A binder for this helix-turn-helix domain-containing protein, from an unclassified Nocardia, faced a site made largely of loops and short strands. Proline, isoleucine and tyrosine offered nonpolar surface, but they lay among charged side chains and backbone groups that are costly to bury without a partner. The problem was to cover the first while satisfying the second. All structures and effects described here were computed by a prediction model, and real binding may differ.

Target sequence: MALSEAQAKVLGALARGQPLTTQELSTRTELAATTVRAAATSLTHDGWTANTDGIPTYWRITDCGLRLVATRPYREYRTTNA

The starting binder was a nanobody (VHH): QVQLVESGGGSVQAGGSLRLSCAASGKLDSGYLVGWFRQAPGKEREGVAALDIRRGKAYYADSVKGRFTVSLDNAKNTVYLQMNSLKPEDTALYYCAAINLFDGSDSGKRIKSYWGQGTQVTVSA

Folding the sequences together gives this model.
Amino acid sequence: MALSEAQAKVLGALARGQPLTTQELSTRTELAATTVRAAATSLTHDGWTANTDGIPTYWRITDCGLRLVATRPYREYRTTNA
Amino acid sequence: QVQLVESGGGSVQAGGSLRLSCAASGKLDSGYLVGWFRQAPGKEREGVAALDIRRGKAYYADSVKGRFTVSLDNAKNTVYLQMNSLKPEDTALYYCAAINLFDGSDSGKRIKSYWGQGTQVTVSA
């Protein structure tokens, strides 16, 4: 199943491997926090990301997610800013 | 690799204070989110407070904001929860947790975490 635009943006924001909160993802992707949470939850269900429980929720890309985001459909979503 | 032991629980009257301690056997470096969860009988476990060591940022559940403070003593490798203005609804088993946000085992959907056995806090009216 192909990723949605929101899912691809969230995965791309996580591609450098840094764990990010839902709010940090919202800022970086320019998506609403509710949209980010839904997209990140779907990515986690499919094994592309992982999360913590608690406050706040942190999201991190998995090894499988790193391989996916490196493919042609998705590699342009990776952020290059330091 | 991290073992956590909570202490400092007990019984106190409403309005009182307690300080919980969580001694860690392993190093709690800047990769950790450390914090406290609680569970009252018949309720789901809930996050209470957390300290993101790398970001230097503390997070609190709305129900405890302004009353509880989480901190870390690096020299003692110990996480504290200062609980002021305690209410009967704060009665619960309190757990310390440590989550290595950067720990590399990615075979699952969950980030690795370590938990203590819990310490009981009872607040009487």

Residues are numbered sequentially along each chain, without an antibody numbering scheme. Every substitution was made in the binder, and each step began from the current lead, the best design up to that point.

## Step 1: Positions 99 and 101

The substitutions were I to V at position 99 and L to N at position 101, both in CDR3. I99 had packed against the target's T52, while L101 lay on its P19 and Y58 and made a backbone hydrogen bond to its R60. The variant scored far below the starting design. No reliable binding arrangement emerged, perhaps because both changes removed nonpolar surface.

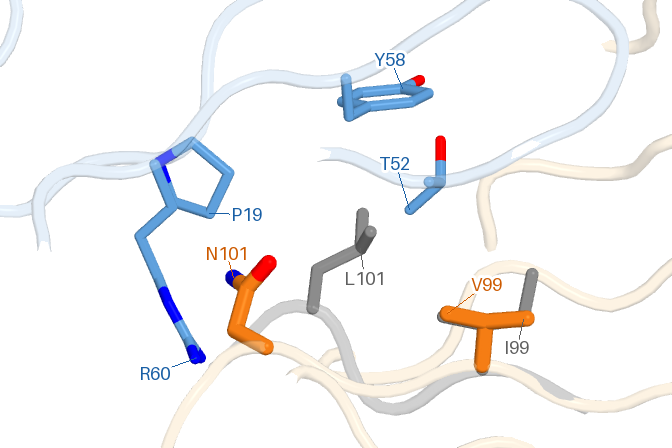
L101N and I99V laid onto the earlier pose, with old side chains in gray, new ones in orange and target residues P19, T52, Y58 and R60 in blue. Only one of the repeated predictions is pictured each time, with dashes for its possible hydrogen bonds; some don't hold up in repeat predictions, and the text doesn't count them.

## Step 2: Positions 110 and 111

Further along CDR3 came R to K at position 110 and I to L at position 111. R110 had only grazed the target's A50 and N51; I111 had covered A50, N51, T52 and R60 and paired its backbone with N51. The variant was predicted to bind better and became the current lead. K110 hydrogen-bonded to N51 and formed a salt bridge with the target's D53, while L111 kept the backbone pairing but packed less widely. The binder's F37 also reached D53, and its D103 lost a bond to R60. The new charge pair was a plausible, though unisolated, cause.

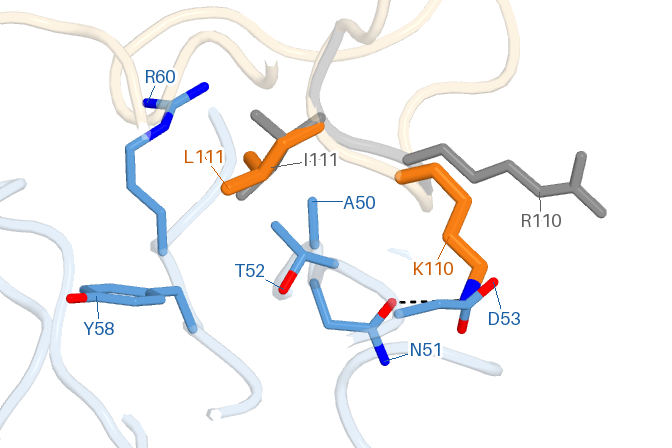
I111L and R110K beside target residues A50, N51, T52 and D53.

## Step 3: Positions 59, 102 and 109

This step combined Y to N at position 59 in CDR2, F to Y at position 102 and K to G at position 109. On the target, Y59 had touched P56 and hydrogen-bonded to Y58, F102 had rested on P19, and K109 had engaged T44 and H45 while pairing its backbone with N51. The modelled interaction got stronger, and all three were carried forward. N59 packed on I55 and P56, Y102 added a backbone bond to R60, and G109 retained only the N51 pairing. The contacts with the helix around T44 were apparently dispensable.

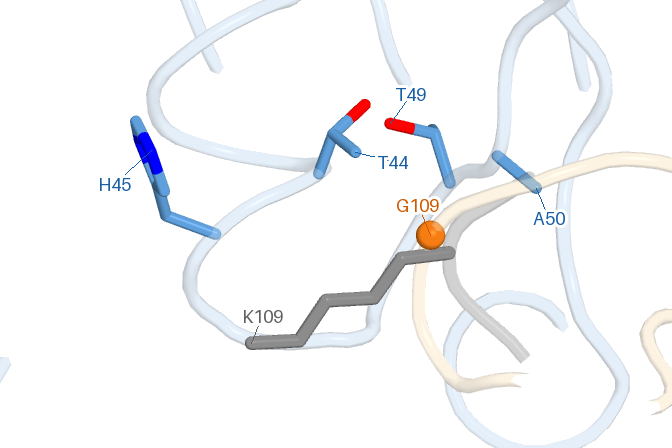
K109G near target residues T44, H45, T49 and A50.

## Step 4: Positions 55, 110 and 111

The substitutions were R to M at position 55 in CDR2, K to N at position 110 and L to W at position 111. R55 had formed a salt bridge with the target's E24 and a hydrogen bond to its P19 backbone. K110 had held N51 and D53, and L111 lay across A50 to T52 and R60. The result was a much poorer predicted binder. M55 and N110 found no lasting partners, W111 extended to P19, and the pose shifted, breaking the backbone pairing with N51. Lost salt bridges and added bulk could both have contributed.

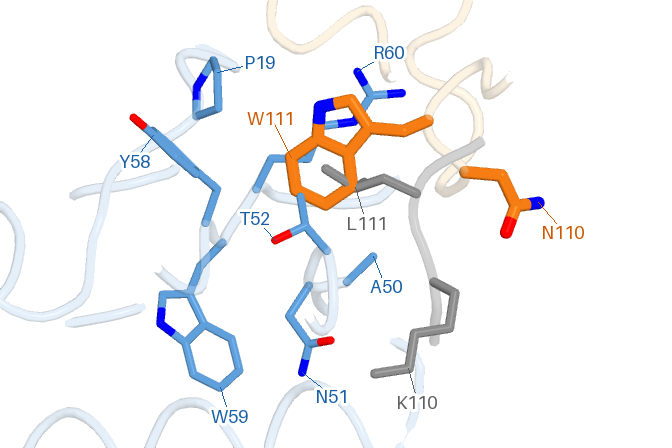
L111W and K110N among target residues P19, A50, N51, T52 and R60.

## Step 5: Positions 50, 102 and 111

Next came A to F at position 50, Y to M at position 102 and L to M at position 111. The binder's A50, in CDR2, had brushed the target's I55; Y102 had touched P19 and R60, and L111 the strand around N51. The variant scored far below the current lead. In a different pose, F50 lay on the target's Q18 and P19 and M102 lost contact, although M111 preserved the contacts of leucine. The new ring may not have fitted where alanine had sat.

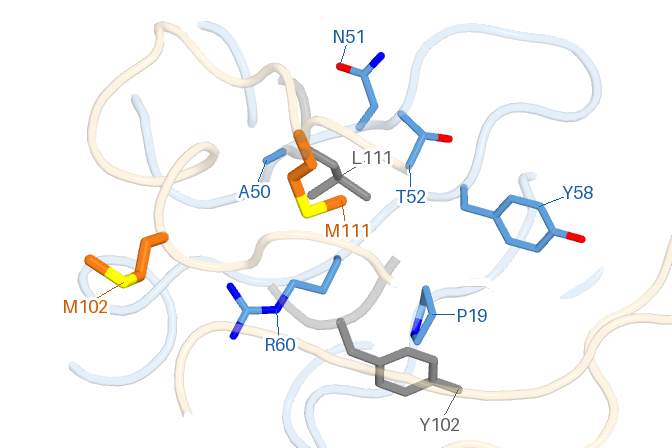
L111M and Y102M with target residues P19, A50, N51, T52 and R60.

## Step 6: Position 102

The only substitution was Y to F at position 102, where tyrosine had packed on the target's P19 and bonded through its backbone to R60. Removing the hydroxyl was predicted to be harmful. Phenylalanine still covered P19, but the R60 bond disappeared. Since that bond came from the backbone, the hydroxyl probably acted indirectly, perhaps by positioning the loop.

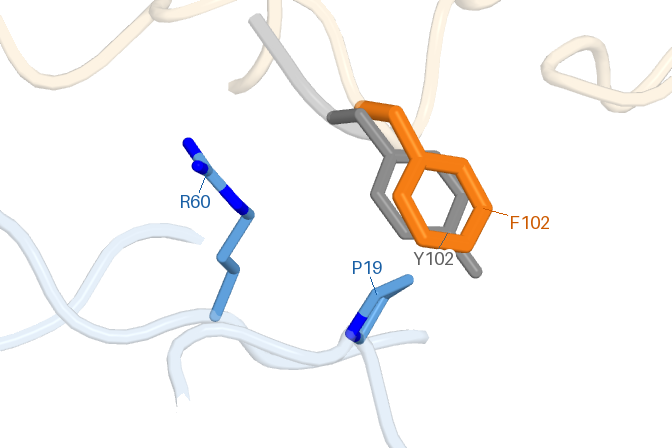
Y102F beside target residues P19 and R60.

## Step 7: Position 110

The change of K to H at position 110 replaced the partner of the target's N51 and D53. The modelled interaction got weaker. Histidine made only glancing contact with these residues and the target's A50. Shorter than lysine and mostly uncharged at neutral pH, it was presumably unable to sustain the salt bridge.

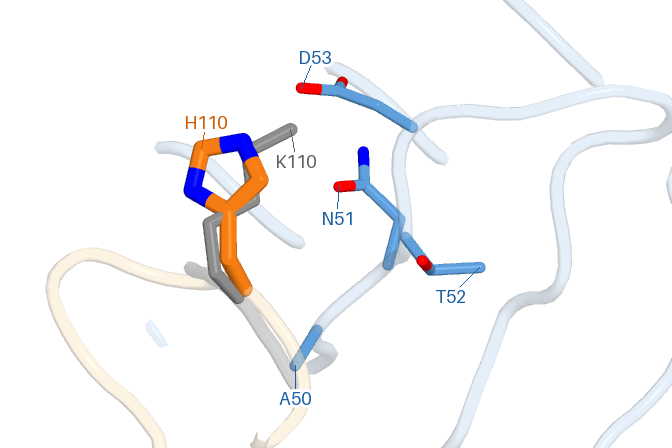
K110H near target residues A50, N51, T52 and D53.

## Step 8: Positions 55 and 100

This step paired R to G at position 55 with N to S at position 100. R55 had bound the target's E24 and P19 backbone, whereas N100 had no persistent contact. The variant was predicted to bind much worse. Neither new residue engaged the target, making the loss of arginine the likelier cause, although serine could have altered CDR3.

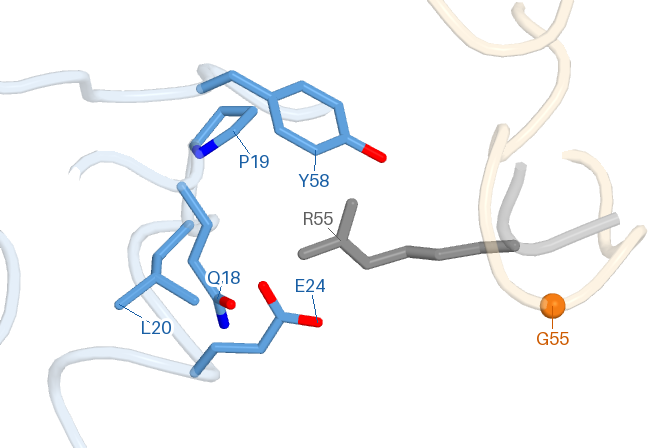
R55G with target residues Q18, P19, L20, E24 and Y58.

## Step 9: Positions 59 and 100

The substitutions were N to I at position 59, which had packed on the target's I55 and P56, and N to E at position 100, which had lacked a regular partner. Together they were predicted to be harmless but brought no clear gain, so the current lead stayed. I59 covered the same residues, and E100 made a backbone bond to the target's R60. The binder's D106 gained contact with T62 while L111 lost T52. Position 59 seemed to accept either polar or nonpolar side chains.

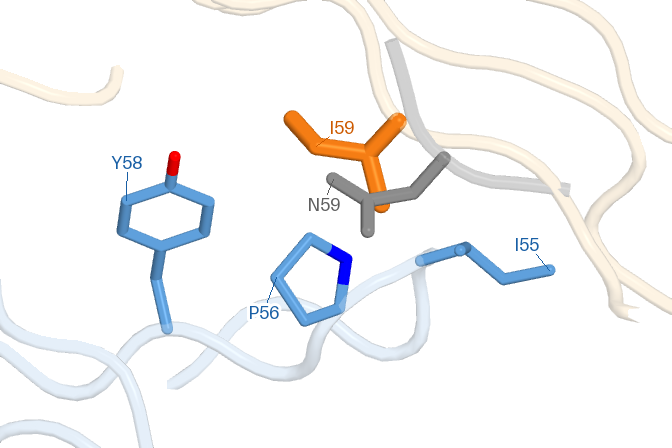
N59I beside target residues I55, P56 and Y58.

## Step 10: Positions 102, 108 and 109

CDR3 received Y to W at position 102, G to N at position 108 and G to I at position 109. Y102 had touched the target's P19 and R60, G108 had been free of steady contact, and G109 had paired with N51. The modelled interaction got much weaker. W102 additionally reached the target's Q18, N108 grazed A50 and T62, and I109 touched T44. However, L111 left A50, and the binder's D106 pressed against the target's D63. Charge repulsion and the loss of flexible glycines may have outweighed the extra packing.

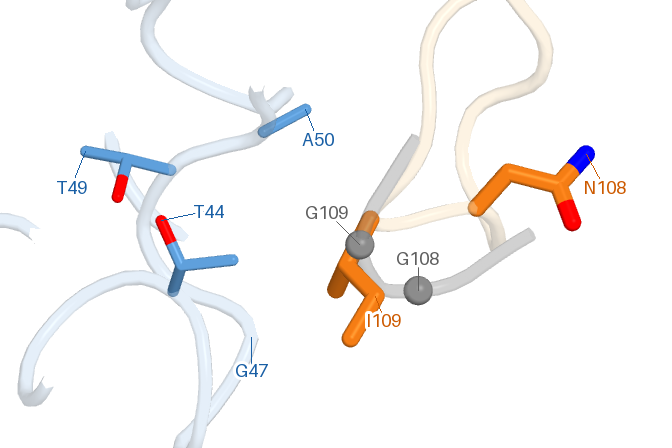
G109I and G108N near target residues T44, G47, T49 and A50.

## Step 11: Position 102

The substitution Y to R at position 102 replaced the ring lying on the target's P19, at a residue also bonded to R60. This was predicted to be very harmful. The backbone bond survived, but the proline packing did not. Aromatic faces pack well against proline, and a positive charge near the target's R60 was probably a poor replacement.

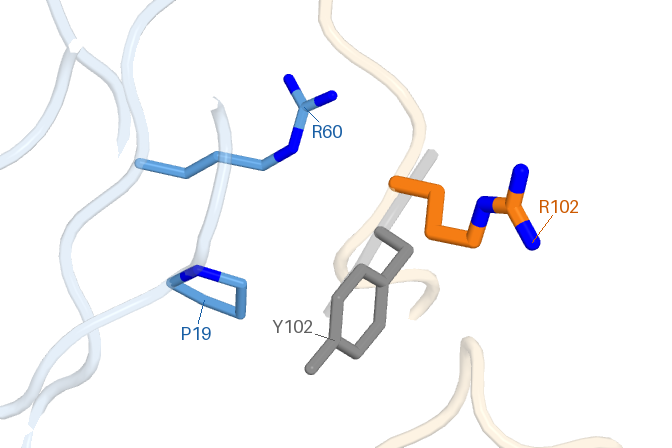
Y102R beside target residues P19 and R60.

## Step 12: Positions 55, 101 and 103

The changes were R to S at position 55, L to N at position 101 and D to R at position 103. R55 had held the target's E24 and P19, and L101 had covered P19 and Y58. In the current lead, the backbones of both L101 and D103 bonded to R60. The variant scored far lower. The model could not place it with confidence, and the lost salt bridge, lost packing and charge reversal could not be separated.

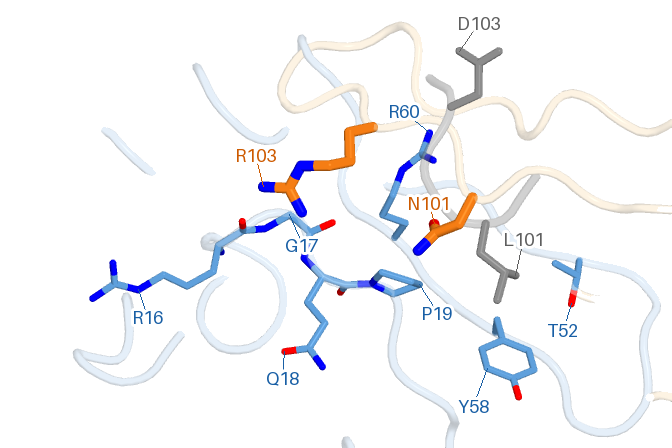
L101N and D103R laid onto the earlier pose, near target residues Q18, P19, Y58 and R60.

## Step 13: Position 105

A methyl group was added by S to T at position 105, a CDR3 residue that had just brushed the target's R60. The substitution was predicted to be helpful, and the variant became the current lead. T105 only lightly touched the target's A50, R60 and T62, but the binder's N100 gained a backbone bond to R60. Branched threonine may have steadied the loop, since its own contacts explained little.

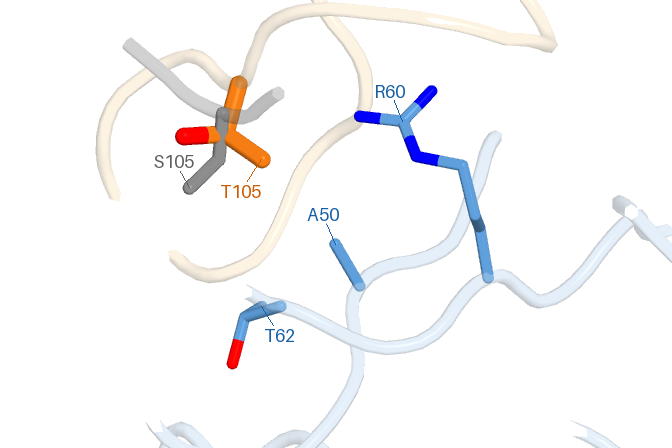
S105T near target residues A50, R60 and T62.

## Step 14: Positions 52, 101 and 109

This step introduced D to N at position 52 in CDR2, L to D at position 101 and G to F at position 109. D52 had packed on and hydrogen-bonded to the target's Y58, L101 had touched P19, Y58 and R60, and G109 had paired with N51. The variant was a far poorer predicted binder. Its placement was uncertain; burying a carboxylate between proline and tyrosine was one likely penalty.

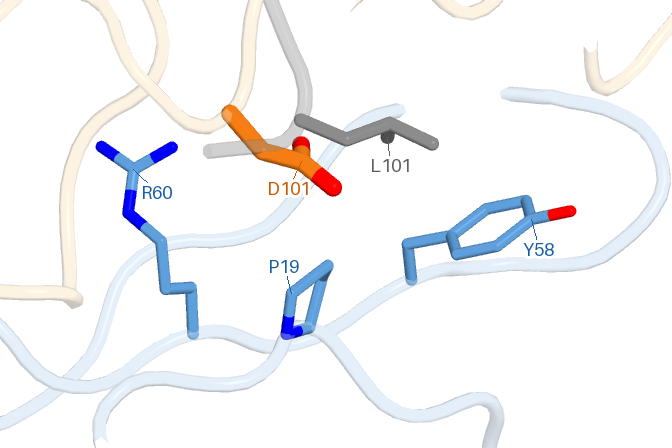
L101D laid onto the earlier pose, beside target residues P19, Y58 and R60.

## Step 15: Positions 50, 99 and 101

The substitutions were A to D at position 50, I to L at position 99 and L to F at position 101. The old residues had respectively skimmed the target's I55, packed on T52, and rested on P19 and Y58. Predicted binding was much worse, and no dependable pose was found. Positions 99 and 101 remained nonpolar, so their altered shapes, or the new charge near I55, may have been responsible.

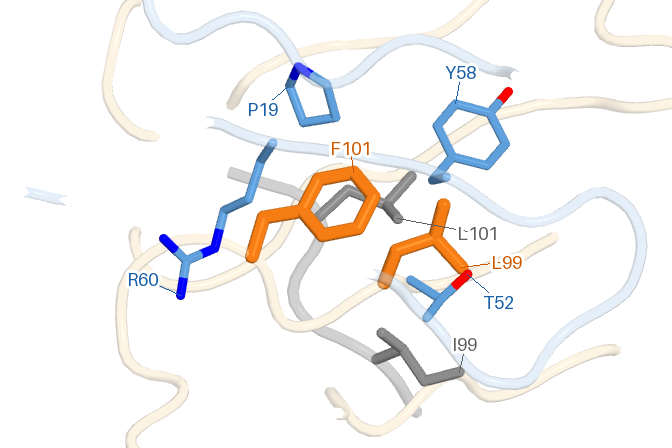
L101F and I99L with target residues P19, T52, Y58 and R60.

## Step 16: Position 109

The single change G to R at position 109 gave a side chain to a residue that had only paired its backbone with the target's N51. The variant scored below the current lead. Arginine kept that pairing, packed on the target's T44 and H45, and hydrogen-bonded to their backbones. These additions did not explain the decline; the loop may have preferred the conformational freedom of glycine.

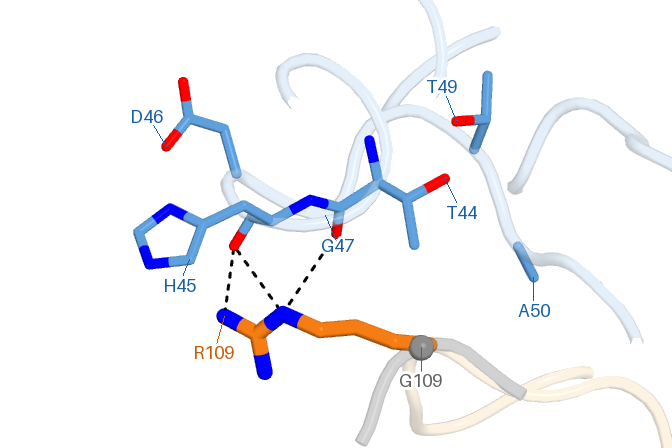
G109R beside target residues T44, H45, T49 and A50.

## Step 17: Positions 101 and 109

Aromatic rings entered through L to Y at position 101 and G to Y at position 109. L101 had contacted the target's P19, Y58 and R60, and G109 its N51. The variant was predicted to bind far worse. The model settled on no trustworthy arrangement, possibly because one or both rings crowded the interface.

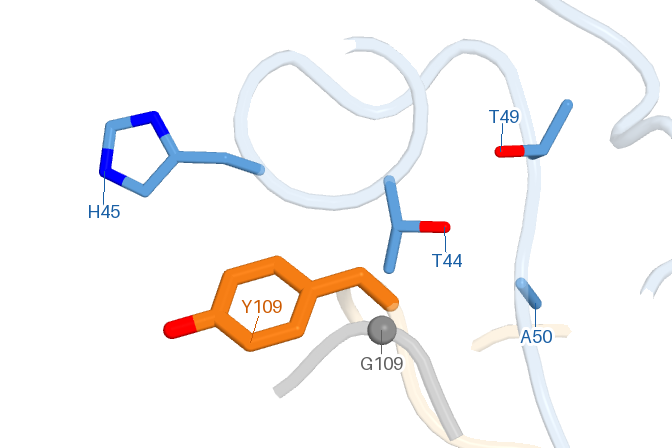
G109Y near target residues T44, H45, T49 and A50.

## What the predictions favored

The best design came from step 13. It scored far above the start, had a confidently modelled interface, and carried N59, Y102, T105, G109, K110 and L111 as its changes.

Final sequence: QVQLVESGGGSVQAGGSLRLSCAASGKLDSGYLVGWFRQAPGKEREGVAALDIRRGKANYADSVKGRFTVSLDNAKNTVYLQMNSLKPEDTALYYCAAINLYDGTDSGGKLKSYWGQGTQVTVSA

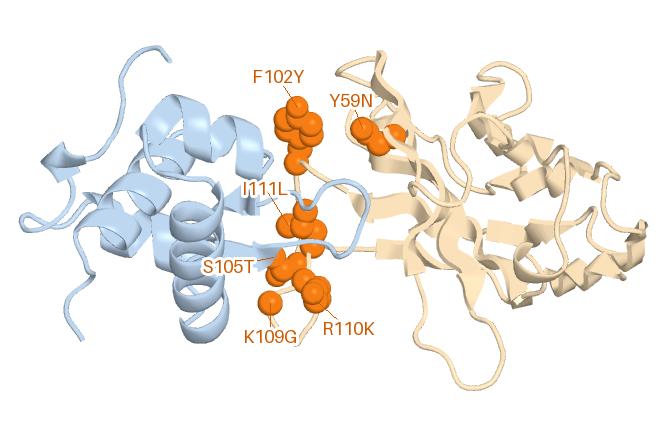
The final complex, with the target pale blue, the binder pale orange and side chains that differ from the start as orange spheres.

The predictions favored a binder that covered the target's P19 and Y58, using leucine at position 101 and tyrosine at 102, with L33 and D52 also meeting Y58. Every variant lacking L101 lost a confident pose, although each carried other substitutions. The target's strand around N51 was best served by backbone pairing with glycine at 109 and leucine at 111, with I99 packing on T52. Its R60 was met by the CDR3 backbone, possibly helped by threonine at 105.

Positive side chains were favored opposite the target's acids: arginine at 55 for E24, though never tested alone, and lysine at 110 for D53. Positions 59 and 100 appeared more tolerant. The predictions argued against removing those salt bridges, placing arginine at 102, and putting large side chains at 109, even when they added contacts.